User: My target is an XRE family transcriptional regulator from the Patescibacteria group: MKNKIQHKRYDIEKIKKLPRFDDILAEKLKDSEFKKRHLLAVRRLNLAQKIIEEREKTRMTQSAFAKELKTSQSFIARVESGNQNITVDVLMRMADVLSREQRRTVVFGISGTKKC

My starting design is a 64-residue minibinder: MDRELFDLLVFVAVGGPLSREEYSARAERLQAALDRAEREGKISPSNRRFVRAVIRRLRSKARS

Predicted starting complex, target first:
């Protein structure tokens, strides 16, 4: 029943109905408090994506990775979704585990901004 | 991860009190972006599960 053409038309019609997201975001970014929170969220999600990438290179599941870090699978799931604040100690332990498993140095980079 | 999906997830994560219509609009945008990412093979199983949970939460808030 469902085909590529029909699904594509439905998606286009839904998008046309909604206000443009780029315009909504641009307006919100004018508010300095929203901008601060947005920047933090971007940084968290970027880190989360790097953690997923490095874990998947080891072929470890979230559960196996959690066991190596002596934490819960749910904590790893929250970290990898960008919804968990990570302490420096936890991040260093992640880098150690991932580096050992891959037999290479895994580096997590965090950039500062000019406008803190 | 798909750029549109990433941007939407970040926007939702910033949060704040929203109207029912705003919750619904965000859920629809995320659903469309998730569907596209799945068609293009640009989403991990972990991220798919997470995005689906976010959509469910937004839809629940849109009803209450």
């Amino acid at each position: 029943m469902k085909n590529k053409i029909q699904h594509k038309r439905y998606d286009i019609e839904k998008i046309k109905k909604l206000p443009r997201f780029d315009d909504i975001l641009a307006e919100k970014l004018k508010d300095s408090e929203f901008k601060k929170r947005h920047l933090l969220a971007v940084r968290r999600l970027n880190l989360a994506q790097k953690i997923i990438e490095e874990r998947e290179k080891t072929r470890m599941t979230q559960s196996a990775f959690a066991k190596e870090l002596k934490t819960s699978q749910s904590f790893i799931a929250r970290v990898e979704s960008g919804n968990q604040n990570i302490t420096v100690d936890v991040l260093m332990r992640m880098a150690d585990v991932l580096s050992r498993e891959q037999r290479r140095t895994v580096v997590f980079g965090i950039s500062g901004t000019k406008k803190c | 991860m798909d750029r549109e999906l990433f941007d939407l997830l970040v926007f939702v994560a910033v949060g704040g009190p929203l109207s029912r219509e705003e919750y619904s609009a965000r859920a629809e945008r995320l659903q469309a972006a998730l569907d596209r990412a799945e068609r293009e093979g640009k989403i991990s199983p972990s991220n798919r599960r997470f995005v689906r949970a976010v959509i469910r939460r937004l839809r629940s808030k849109a009803r209450s």

How does it sit?

Advisor: All structures and binding outcomes here are computed predictions, not measurements. The binder's first helix lays F6, L8, L9, V10, F11 and V14 against a largely hydrophobic surface that includes target F21, F34, V42 and L45. Its second helix meets the loop around target L18, and its third reaches target Q49 and S81.

User: Binder R29 touches target L18 and F21 and hydrogen-bonds to the P19 backbone; binder R39 has no stable contact. Would R29K+R39I bind better or worse?

Advisor: Worse, by prediction, with no reliable pose. Lysine may not reproduce arginine's hydrogen bonding, though either replacement could be responsible.

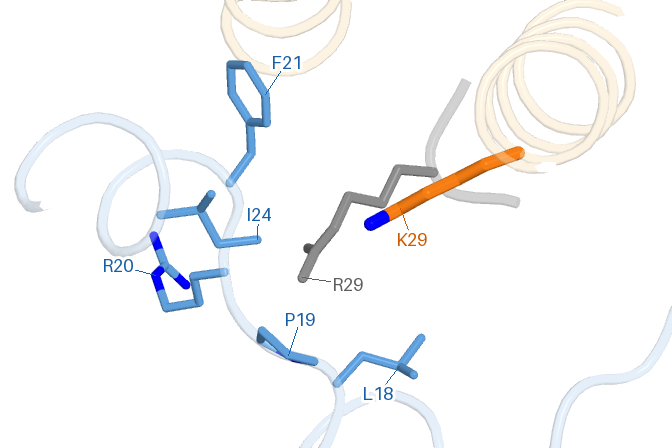
R29K near target L18, P19 and F21, with the old side chain gray, the new one orange and target residues blue. Dashes in these pictures mark polar contacts in a single prediction; the description keeps to bonds found in a majority of the models.

User: Imagine R29Y+S46F+F50V, where binder S46 grazes target R55 and binder F50 rests on target S81. How would affinity compare?

Advisor: Predicted affinity is much lower, and the placement is uncertain. Losing arginine's bond to the loop may contribute.

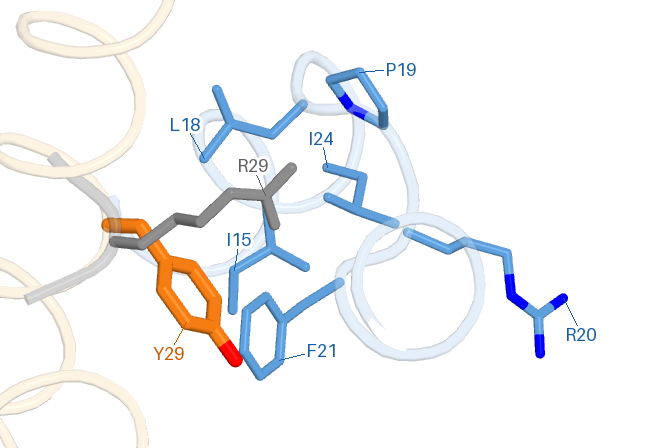
R29Y, overlaid on the earlier pose, near target L18, P19 and F21.

User: Binder F11 nestles among target F21, I24, K28 and F34. With F11I, do we lose affinity?

Advisor: Yes, modelled affinity falls. No dependable pose emerges, but a smaller, branched side chain probably fills this aromatic pocket less well.

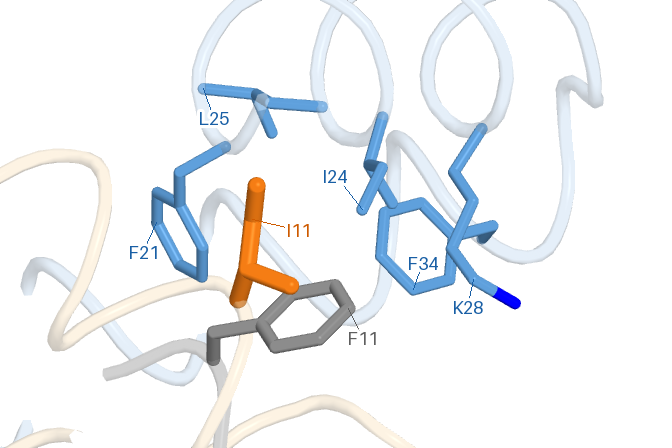
F11I among target F21, I24, K28 and F34.

User: Binder D7 only brushes target F21. Is D7S better or worse?

Advisor: It is predicted to bind better, and becomes the working design. Serine lightly touches target F21 and L25, which explains little; removing a charge beside hydrophobic residues may help.

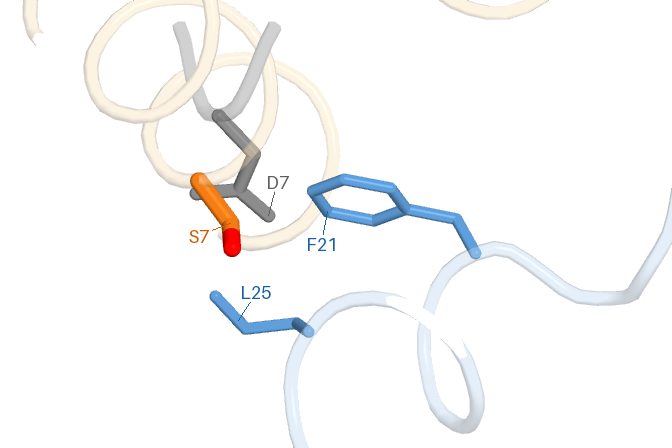
D7S beside target F21 and L25.

User: Binder V14 contacts target F34, R37 and H38, binder R26 has no steady partner, and binder N47 hydrogen-bonds to target Q49. How would V14A+R26A+N47K compare?

Advisor: Computed affinity is far lower, without a trustworthy pose. Alanine may leave a gap at position 14, and lysine may disrupt the hydrogen bond, but the effects cannot be separated.

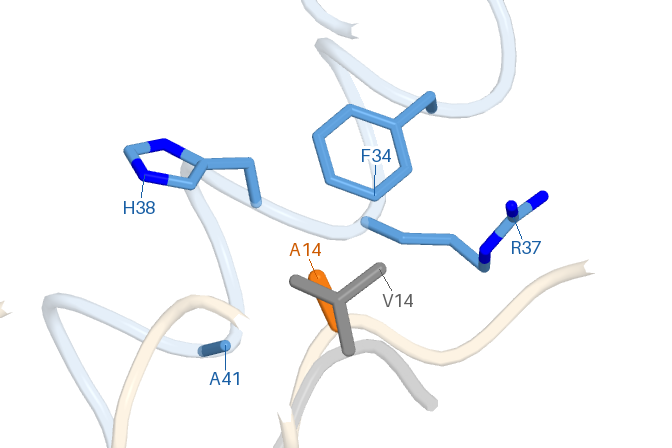
V14A near target F34, R37 and H38.

User: Binder A25 touches target L18, and binder F50 now lies against target L45 and S81. Does A25L+F50V cost affinity?

Advisor: No, a large gain is predicted, and both replacements carry forward. Leucine keeps target L18, perhaps burying more of it, while valine keeps only S81. Binder E28 picks up target Y10, while binder M1 and F6 lose target Q49 and N46, respectively. Neither replacement earns the credit alone.

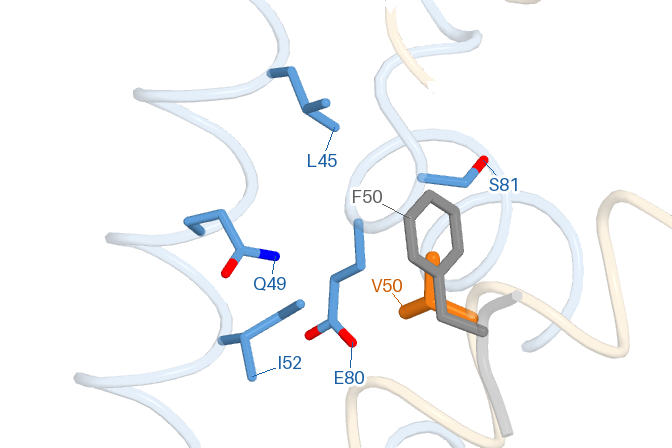
F50V near target L45, E80 and S81.

User: Binder R20 has no lasting contact, binder L25 meets target L18, and binder E28 meets target Y10 and I15. Would R20N+L25Y+E28K bind better or worse?

Advisor: Better in the prediction, making this the working design. Tyrosine lies against target L18, P19 and I24 and hydrogen-bonds to the P19 and F21 backbone. Lysine contacts target L18, and asparagine stays free. Binder F11 regains target I24, and binder V50 adds target E80. Tyrosine plausibly anchors the loop, although it is not tested alone.

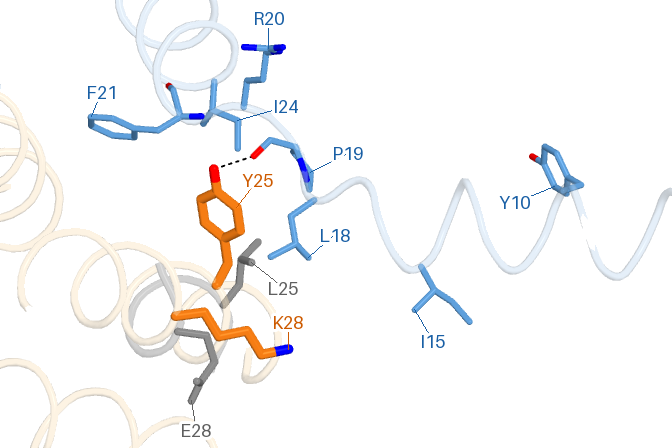
L25Y+E28K near target Y10, I15, L18, P19 and F21.

User: Imagine Y25F+S46E, changing that loop-binding tyrosine and a serine now hydrogen-bonded to target E56. How does affinity compare?

Advisor: It is expected to be far lower. Phenylalanine, lacking the hydroxyl, loses the backbone bonds and retains only target L18. Glutamate forms a salt bridge with target R55 but sits near the like charges of E56 and E80. Binder A13 also loses a backbone bond to target R44. Lost bonds and repulsion could both matter.

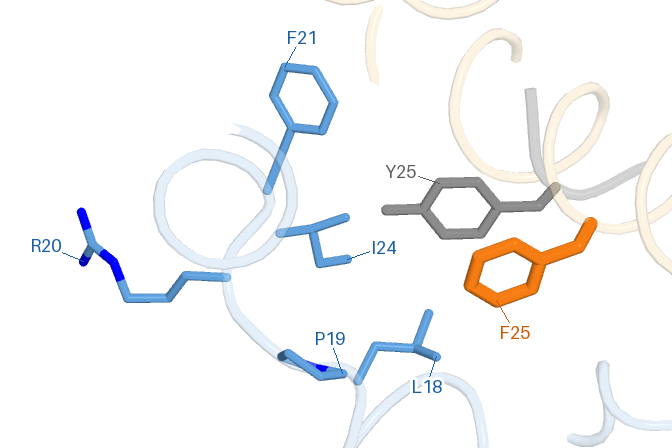
Y25F beside target L18, P19 and F21.

User: Binder F6 covers target V42 and L45, binder L8 touches target F21, and binder V50 touches target E80 and S81. Do we lose affinity with F6Y+L8K+V50I?

Advisor: Yes, predicted affinity drops sharply, and the binder has no clear placement. Adding a hydroxyl and a charge to its hydrophobic face is a plausible cause.

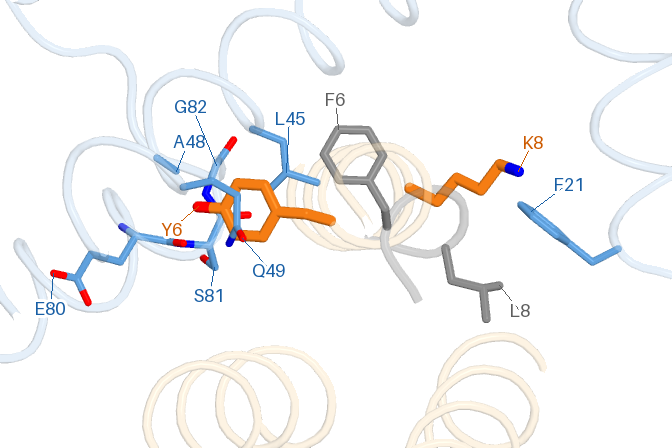
F6Y+L8K, overlaid on the earlier pose, with target F21, L45 and Q49.

User: Binder L9 leans on target L45, binder F11 fills its aromatic pocket, and binder G16 has no consistent contact. Is L9Q+F11N+G16S better or worse?

Advisor: Far worse, as modelled, with the pose unresolved. Polar amides are costly to bury and probably substitute poorly for those hydrophobic side chains.

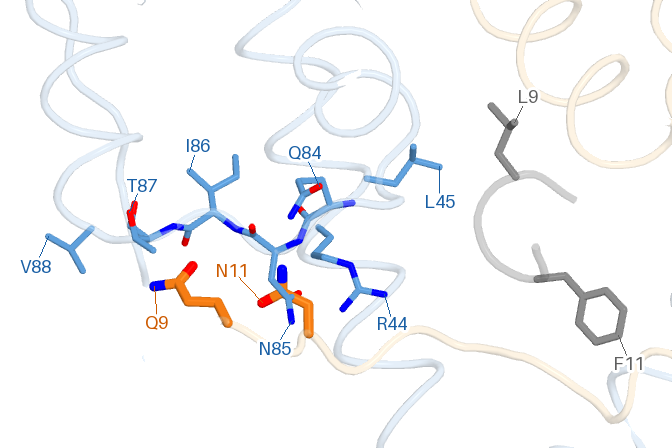
L9Q+F11N, overlaid on the earlier pose, with target R44, L45 and I86.

User: Binder A13 hydrogen-bonds through its backbone to target R44. How would a variant differing only by A13Q compare?

Advisor: Its computed affinity is lower. Glutamine bonds to the backbone of target S81, but binder Y25 loses target P19, binder F11 loses target I24, and binder R49 nears the like-charged target R55. Accommodating the longer side chain seems to shift the binder.

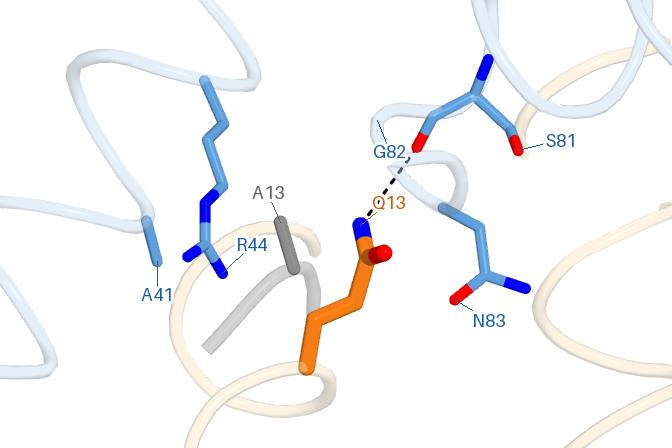
A13Q near target A41, R44 and S81.

User: Binder F6 sits against target V42 and L45. If we make F6I, does affinity fall?

Advisor: Yes, steeply in the prediction, leaving no credible pose. Hydrophobicity alone seems insufficient; the ring's reach and flat shape may matter.

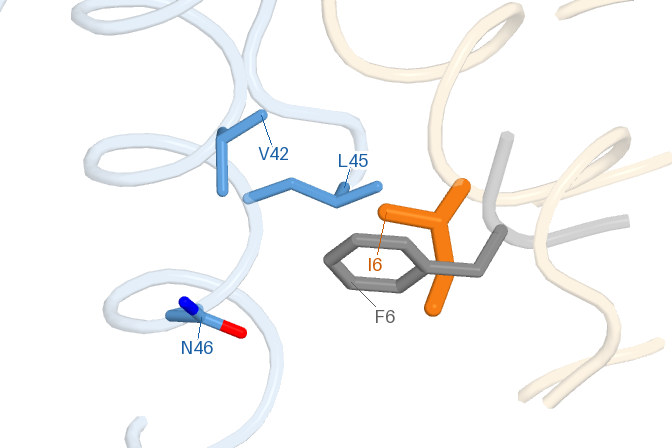
F6I, overlaid on the earlier pose, near target V42, L45 and N46.

User: Back at binder A13, with its backbone bond to target R44, would A13V bind better or worse?

Advisor: Far worse, by prediction. That bond disappears, and valine only skims target A41. Binder Y25 loses part of its hold on the target, and binder V50 loses target E80. Both larger residues fare worse at position 13, suggesting little room there.

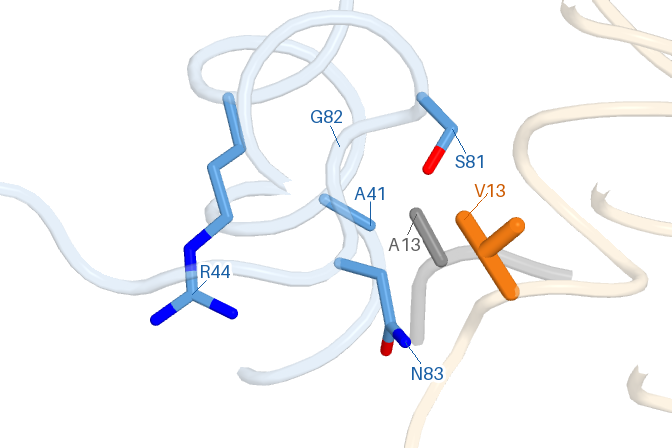
A13V near target A41, R44 and G82.

User: Imagine L8Y+F11L, changing two binder residues that touch target F21, the latter also reaching I24, K28 and F34. Where does affinity land?

Advisor: Much lower, as computed, and no pose is convincing. Like isoleucine, leucine may be a poor stand-in for the ring at position 11, though the tyrosine could also interfere.

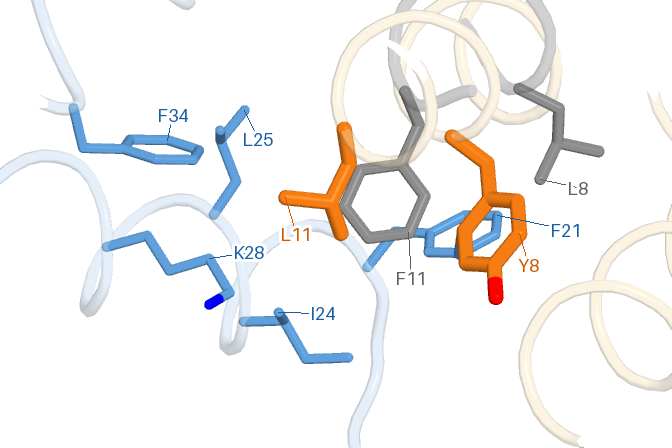
L8Y+F11L near target F21, I24 and F34.

User: Binder R29 now hydrogen-bonds to the backbone of target L18 and P19, and binder V50 rests against target E80 and S81. Does R29M+V50N lose affinity?

Advisor: Yes, expected affinity falls. Methionine touches target F21 but cannot donate those bonds. Asparagine bonds to target Q62 and E80, while binder A13 and Y25 lose bonds to target R44 and F21, respectively. The new contacts apparently do not repay the losses.

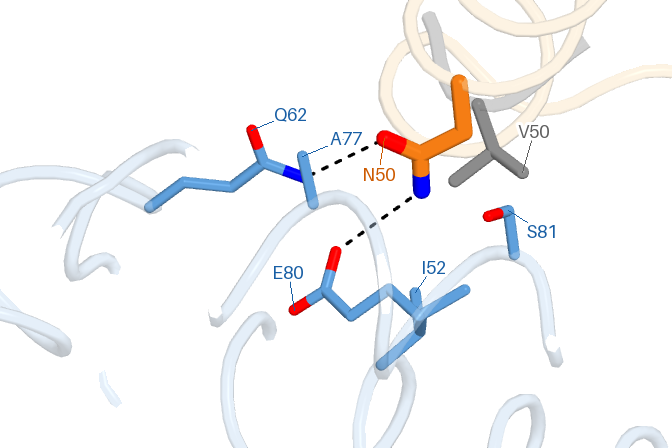
V50N near target Q62, E80 and S81.

User: Binder L9 contacts target L45, and binder K28 contacts target L18. Would L9F+K28H bind better or worse?

Advisor: Far worse in the model, with too uncertain a pose to read contacts. Phenylalanine might crowd target L45, but histidine's share is unknown.

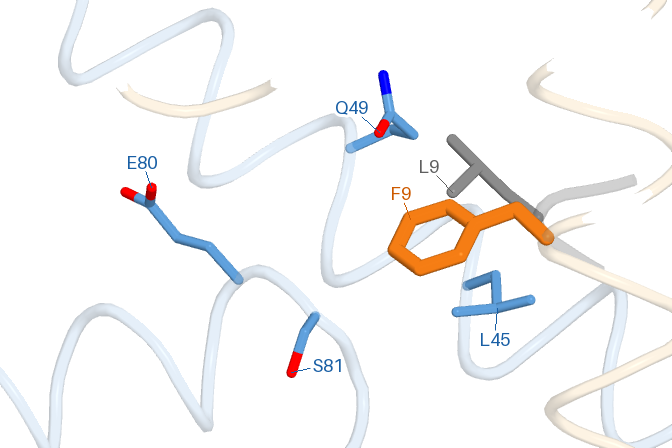
L9F near target L45, Q49 and S81.

User: Which design comes out best overall?

Advisor: The working design carrying D7S+R20N+A25Y+E28K+F50V, predicted to bind far better than the start, with a confidently modelled interface: MDRELFSLLVFVAVGGPLSNEEYSYRAKRLQAALDRAEREGKISPSNRRVVRAVIRRLRSKARS

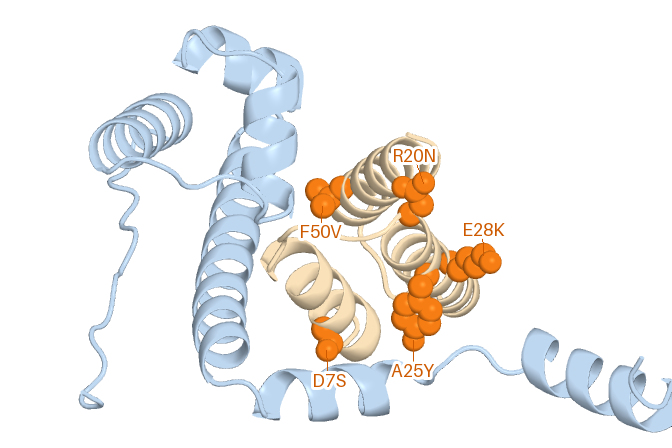
The final complex, with the target pale blue, the binder pale orange and side chains that differ from the start as orange spheres.

User: What does this target want from a binder?

Advisor: The predictions favor a closely fitted hydrophobic first helix: phenylalanine at binder positions 6 and 11, aliphatic side chains at 8, 9, 10 and 14, little alanine at 13, and serine over aspartate at 7. Single replacements support the choices at 6, 7, 11 and 13; the rest depend on contacts or combined changes.

On the second helix, they favor Y25 and R29 for hydrogen-bonding to the backbone around target P19. On the third, binder S46, N47 and R57 bond to target E56, Q49 and S81, respectively, beside a compact valine at binder position 50.

They argue against extra bulk at 13 and against losing either phenylalanine ring. More tentatively, avoid polar groups on the hydrophobic face, removing the hydrogen-bond donors at 25 and 29, and negative charge near target E56 and E80.